# Fitting a minibinder to the helix and strand edge of DsrE

A surface that mixes hydrocarbon with charge poses a chemical problem: a binder has to cover the nonpolar groups without stripping water from charged ones that it cannot pair. This site on the sulfur reduction protein DsrE, from Bifidobacterium, is such a surface. A helix and a strand edge present nonpolar side chains, with arginines and an acidic loop around them.

The target sequence was: MTDTLLESNPLILHASDLPEDVGRALRTAAAIVGDAECADTVLIVVNHTAISGLKTVSASDIPDGVGLVACAAAMRSHQIGEEDIPEIVRIVPSGMVFLAQMQPVQSGYIRL

The starting binder, a 70-residue minibinder, was: MVRVFITANGRSMVVEGTVEEVIRKLEKEVRDGKDLSFEQKEKLRTHIRFIREMKESGLDNFDVLIILNN

Here is the predicted structure of the unmutated complex.
Amino acid sequence: MTDTLLESNPLILHASDLPEDVGRALRTAAAIVGDAECADTVLIVVNHTAISGLKTVSASDIPDGVGLVACAAAMRSHQIGEEDIPEIVRIVPSGMVFLAQMQPVQSGYIRL
Amino acid sequence: MVRVFITANGRSMVVEGTVEEVIRKLEKEVRDGKDLSFEQKEKLRTHIRFIREMKESGLDNFDVLIILNN
């Protein structure tokens, strides 16, 4: 189950402005994967000033079918270590590069 | 305010307004878009569903990108 998100056409939710956008994205993602006519898979990409919102997320907040992706550059800028966030969160060197790489395979993109 | 950016092979359009206005405009494109394939219309329908879920989750200020020729 852990890597099925890489082999699907995920909806991308991009949380970049506010720490609160992480929680908002998680709630929306849960509703989306719970609707058989929406999407089976959501990736929430977090960078910039929203990155601090990851510090309040627990693994139990992340539904099946939903993945969180954290920008390492943003984590460094906000002095967030890997120990400060759930282990299941995928860390990538650059959130923006990851977003660019996802464009050919994503089902959609929404920026909060 | 919701802004939906729709792109297809070097052409683009923007649909904007409240969530309800955007949904209505996208539904019109599904009904009346004579230059859109079945697959492109299905992609629009999928995004209408995403936009409805955003509204049901209490979100009314976001941007959407729809690429119809991929």
């Amino acid at each position: 189950m852990t890597d099925t998100l890489l082999e699907s056409n995920p909806l991308i939710l991009h949380a970049s402005d506010l720490p609160e956008d992480v929680g908002r994205a998680l709630r929306t993602a849960a509703a989306i994967v719970g609707d058989a006519e929406c999407a089976d898979t959501v990736l929430i990409v977090v960078n910039h000033t929203a990155i601090s919102g990851l510090k309040t997320v627990s693994a139990s907040d992340i539904p099946d079918g939903v993945g969180l992706v954290a920008c390492a550059a943003a984590m460094r800028s906000h002095q967030i270590g890997e120990e400060d966030i759930p282990e299941i969160v995928r860390i990538v060197p650059s959130g923006m590069v990851f977003l660019a790489q996802m464009q050919p395979v994503q089902s959609g993109y929404i920026r909060l | 305010m919701v802004r939906v950016f729709i792109t297809a092979n070097g052409r683009s359009m923007v649909v904007e307004g409240t969530v309800e206005e955007v949904i209505r405009k996208l539904e019109k494109e599904v009904r009346d878009g004579k230059d859109l394939s079945f697959e492109q219309k299905e992609k629009l329908r999928t995004h209408i569903r995403f936009i409805r879920e955003m509204k049901e989750s209490g979100l009314d200020n976001f941007d959407v990108l729809i690429i119809l020729n991929n």

All structures and changes in binding described here were predicted by computation, and none was confirmed by measurement.

## The binder's loop and third strand

The first design carried L59F, in the loop between the binder's second helix and third strand, and predicted affinity rose. Like leucine, phenylalanine lay against the target's R24 and L112. The backbone of binder G58 gained a hydrogen bond to R24, while binder M54 lost touch with target T28. The broader ring probably covered the leucine and the hydrocarbon stem of the arginine more fully. This became the working design.

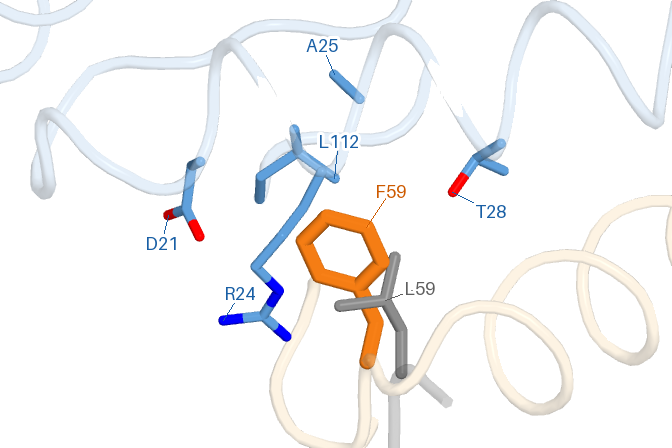
L59F is shown with the old side chain in gray, the new one in orange, and target residues D21, R24, A25, T28 and L112 in blue. These views use one predicted model apiece and draw its polar contacts as dashes; the text follows the consensus of the predictions, so the two can differ.

D63F, in the third strand, had a negative predicted effect. Aspartate had made both a backbone hydrogen bond and a salt bridge with target R111. Phenylalanine kept the backbone bond and reached target Y109, but the salt bridge disappeared, as did the bond from binder G58 to target R24. The new aromatic contact apparently did not repay these combined losses, and D63 stayed.

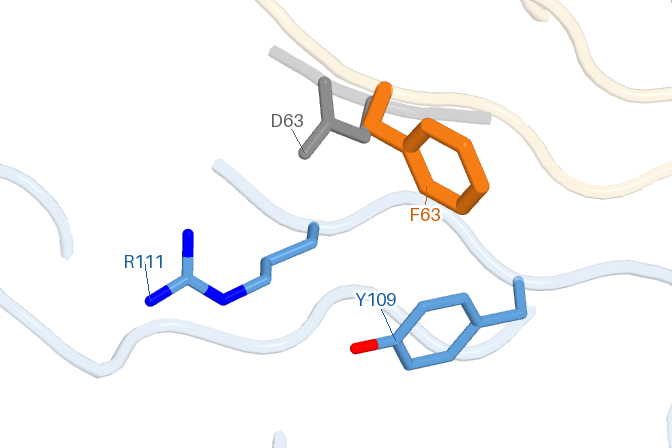
D63F is shown beside target residues Y109 and R111.

Further along that strand, L65S left predicted affinity about the same. Both residues touched target Y109 and paired with its backbone, suggesting that the main chain mattered more here than the side chain. The salt bridge between binder D63 and target R111 was lost at no evident cost, so that bridge alone is unlikely to explain the D63F result. Leucine was retained.

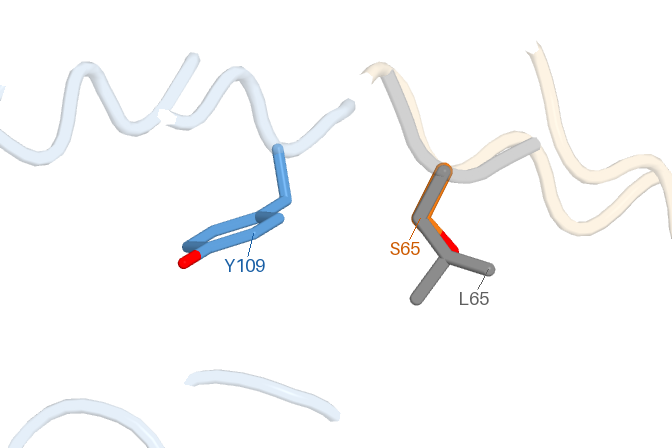
L65S is shown with target residue Y109.

Back in the loop, the design with F59A was predicted to bind far more weakly. Phenylalanine had rested on target R24 and L112, but with alanine the binder could not be placed reliably, leaving no new contacts to compare. A methyl group was presumably too small to stand in for the ring, and the mutation was dropped.

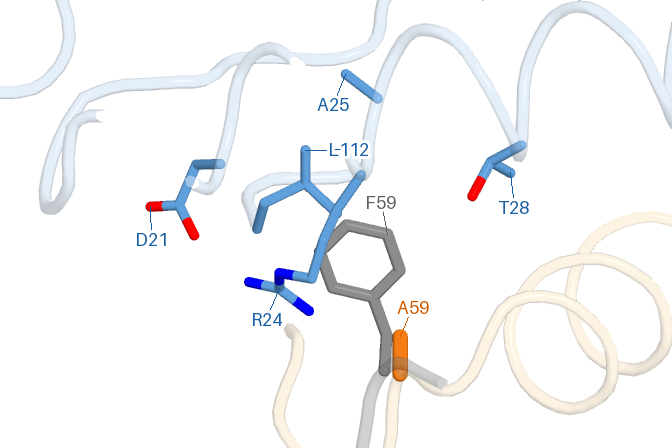
F59A is shown among target residues D21, R24, A25, T28 and L112.

## The second helix and the neighbouring strand

With E53I, in the binder's second helix, the modelled interface improved. Glutamate had touched target I32 while holding its negative charge near target D35. Isoleucine kept the I32 contact and added A31. Nearby, binder R49 gained a salt bridge to D35 and lost a hydrogen bond to the backbone of target E37. Relief of charge repulsion and better nonpolar packing may both have helped, and I53 entered the working design.

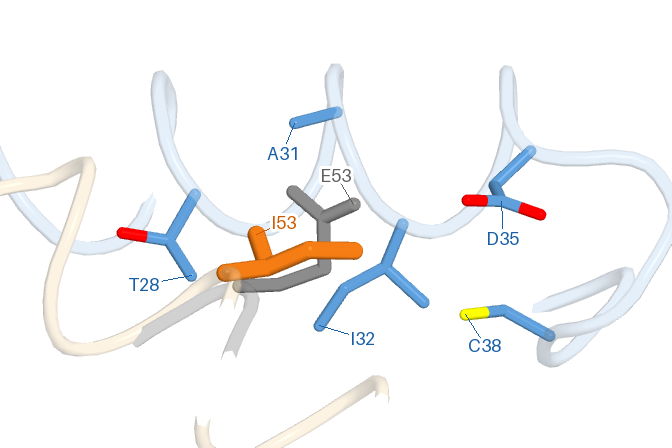
E53I is shown with target residues T28, A31, I32, D35 and C38.

Predicted affinity fell sharply with F62D, in the third strand. Phenylalanine had covered target I110, whereas the aspartate variant gave no trustworthy bound arrangement. A likely reason is the cost of taking a carboxylate out of water and setting it against hydrocarbon. The working design kept F62.

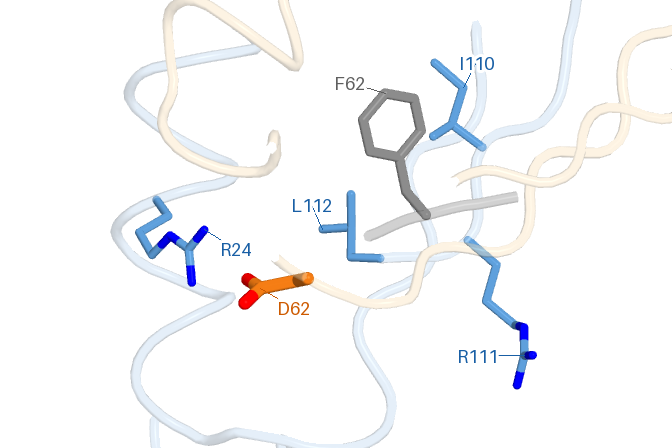
F62D is laid onto the earlier design's pose, beside target residues R24, I110, R111 and L112.

S57N, near the end of the second helix, made little difference to predicted affinity. Serine had both touched target T28 and hydrogen-bonded to it, and asparagine preserved only the touch. That bond seemed to be worth little, as is common when water can supply an alternative partner. Serine remained.

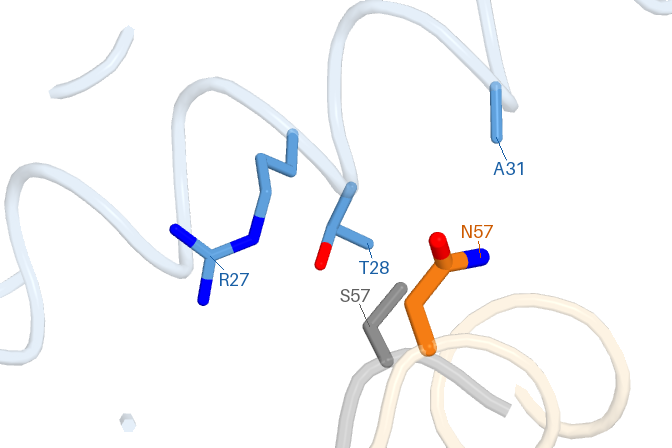
S57N is shown near target residues R27, T28 and A31.

Earlier in the helix, R49Y had a strongly negative predicted effect. Arginine had formed salt bridges with target D35 and E37 and lain along E37 and C38. Tyrosine held only the C38 contact. A neutral ring cannot balance the charge of an acidic loop, which probably accounted for much of the loss. R49 was kept.

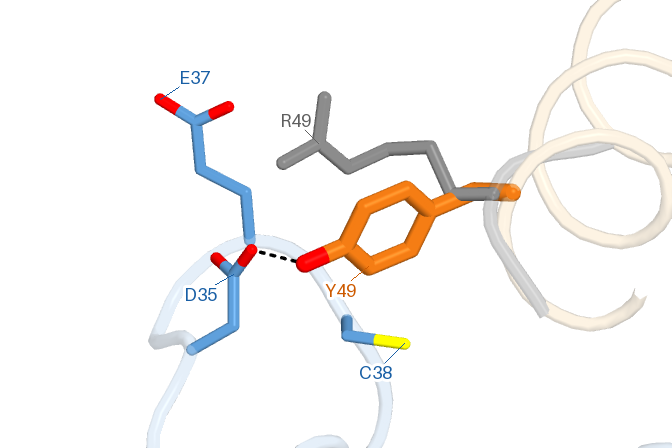
R49Y is shown with target residues D35, E37 and C38.

The design carrying M54L, also in the second helix, was predicted to bind more tightly. Methionine had contacted target I110 and L112, while leucine contacted T28 and I110. Other binder residues gained partners too: F50 reached target I110, I53 reached T28, and F59 reached D21. The shorter, branched side chain may have let the helix and loop settle more closely on the target. L54 was carried forward alongside I53 and F59.

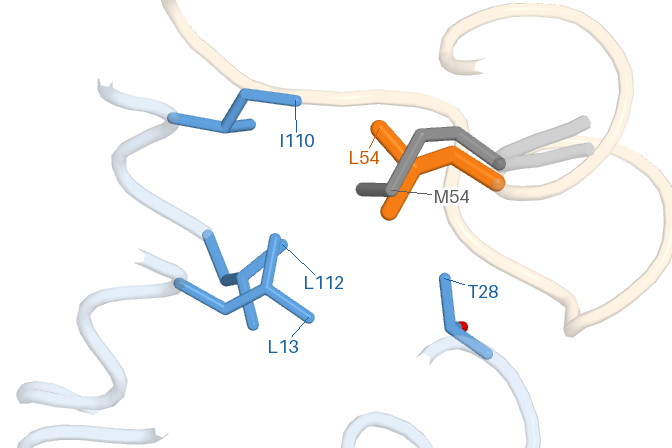
M54L is shown among target residues L13, T28, I110 and L112.

## The binder's loop and its flanks

Predicted affinity was lower with the loop mutation F59M. The ring by now touched target D21, R24, A25 and L112, of which methionine kept only R24 and L112. Binder I53 and S57 stopped packing against target T28, and G58 lost its bond to R24. Binder I53 did reach target D35, and D63 regained its salt bridge with R111, but a flexible chain apparently filled this space less well than a flat ring. F59 stayed.

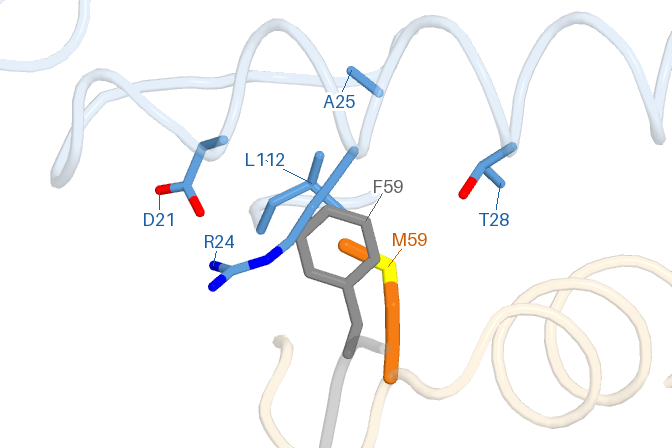
F59M is shown with target residues D21, R24, A25, T28 and L112.

In the third strand, F62I was roughly neutral for predicted binding. Isoleucine maintained the contact with target I110 and added L112. Binder D63 gained packing and a salt bridge with target R111, while S57 lost its packing against T28. Taken with F62D, this suggested that position 62 needed nonpolar bulk, though not necessarily a ring. The mutation was not adopted.

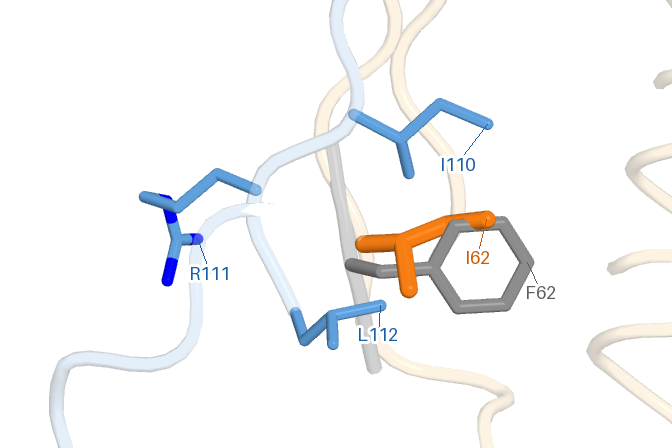
F62I is shown beside target residues I110, R111 and L112.

The modelled interface deteriorated with S57R, at the end of the helix. Arginine still touched target T28 but lacked serine's hydrogen bond. Asparagine had shed that bond without penalty, so the more telling losses were probably those between binder I53 and target T28 and between binder F59 and target D21. The long, charged side chain may have disturbed its neighbours' fit, and serine was kept.

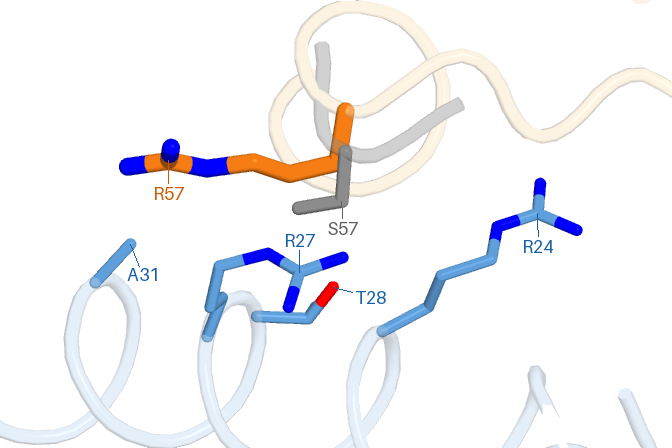
S57R is shown near target residues R24, R27, T28 and A31.

F59A was then made again, this time with I53 and L54 present, and predicted affinity was far lower. Where phenylalanine had spanned target D21, R24, A25 and L112, alanine made no consistent contact. Binder I53 and S57 also came away from target T28, and a restored salt bridge from binder D63 to target R111 did not compensate. The ring, which was retained, appeared to steady the adjoining helix as well as covering its own patch.

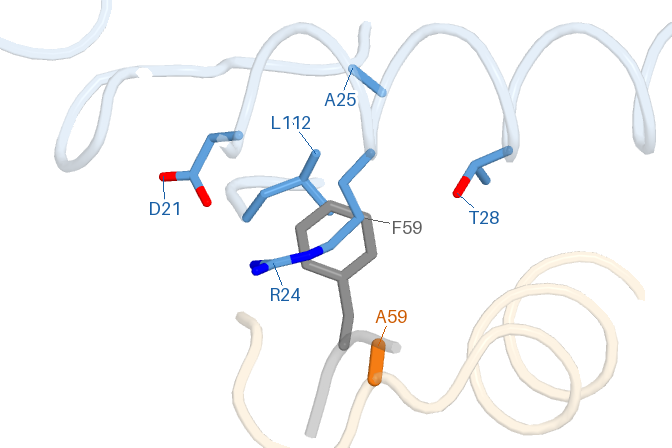
F59A is shown with target residues D21, R24, A25, T28 and L112.

At the adjacent loop position, G58W gave a design predicted to bind more weakly. Tryptophan preserved glycine's backbone hydrogen bond to target R24 but added no contact. Meanwhile, binder S57 lost its packing on target T28, and F59 no longer reached D21. Glycine permits backbone angles that other residues adopt poorly, so the replacement may have strained the loop. G58 remained.

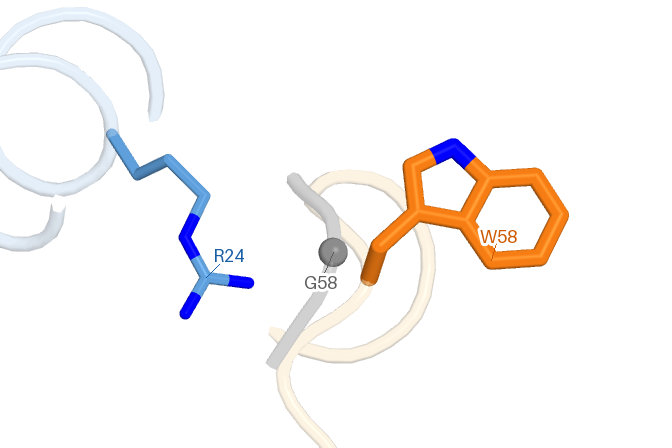
G58W is shown next to target residue R24.

## The helix face at the target's acidic loop

I53H, in the second helix, had a positive predicted effect. Isoleucine had touched target T28, A31 and I32. Histidine gave up T28, kept A31 and I32, and both contacted and hydrogen-bonded to D35, while binder S57 lost its packing against T28. The predicted order at this position, histidine above isoleucine above glutamate, fitted a boundary between nonpolar and acidic surface: glutamate probably repelled D35, isoleucine removed the conflict, and histidine offered a partner. H53 joined the working design.

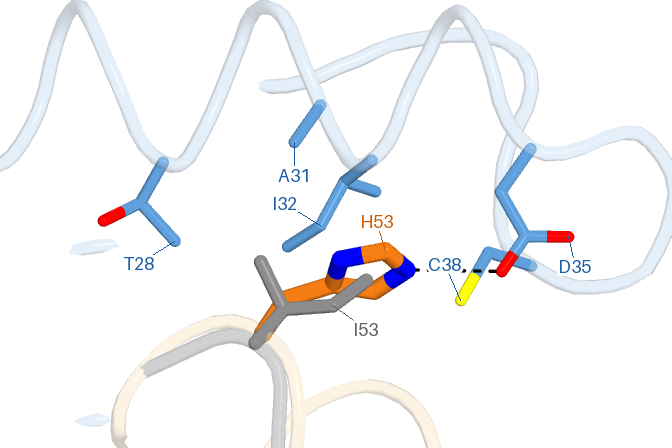
I53H is shown with target residues T28, A31, I32, D35 and C38.

One helical turn away, R49K left predicted affinity essentially unchanged. Arginine had bridged to both D35 and E37 of the target. Lysine lost D35 and the contact with C38, but kept the packing and salt bridge with E37 and added a hydrogen bond to its backbone. Set against R49Y, this implied that positive charge mattered more than the exact group carrying it. Arginine stayed.

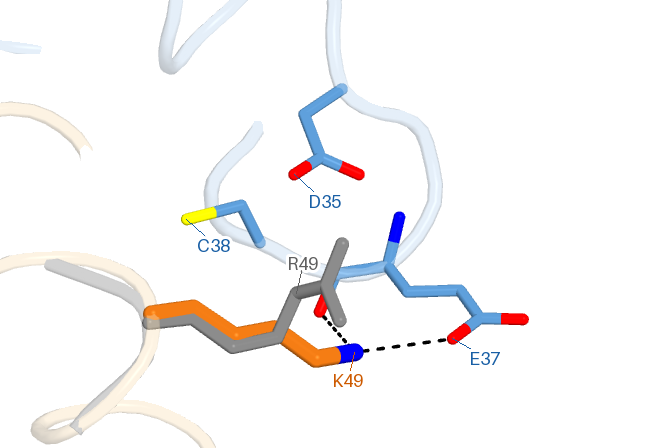
R49K is shown beside target residues D35, E37 and C38.

## The interface as a whole

The best design differed from the start by E53H, M54L and L59F, and was predicted to bind far more tightly.

Its sequence was: MVRVFITANGRSMVVEGTVEEVIRKLEKEVRDGKDLSFEQKEKLRTHIRFIRHLKESGFDNFDVLIILNN

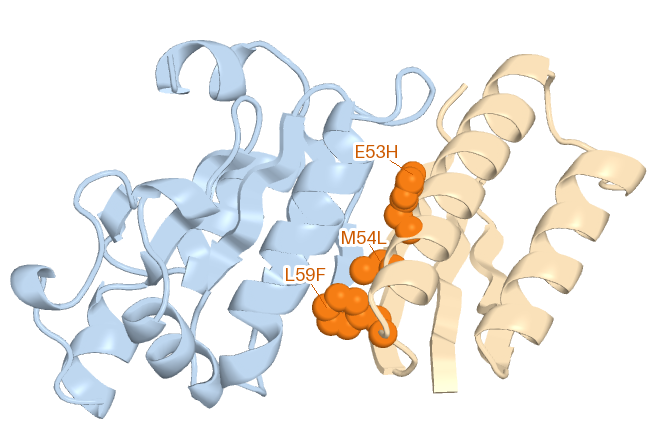
The final complex is shown with the target in pale blue, the binder in pale orange, and the side chains that differ from the start as orange spheres.

The predictions favored a nonpolar centre with polar partners at its acidic rim. In the centre, they preferred an aromatic ring at binder position 59 against target R24 and L112, leucine over methionine at 54, and a bulky nonpolar residue at 62 over target I110. Binder F50 also lay across this surface, though it was never varied. At the rim, they favored arginine or lysine at 49 for target E37, and a residue at 53 that could both pack against the target helix and hydrogen-bond to D35. Binder positions 63 and 65 paired with the target strand through their backbones, with aspartate preferred to phenylalanine at 63 and either leucine or serine accepted at 65.

The changes to avoid, on these predictions, were removing the ring at 59, placing an acid at 53 or 62, giving up the positive charge at 49, and crowding positions 57 and 58 with large side chains.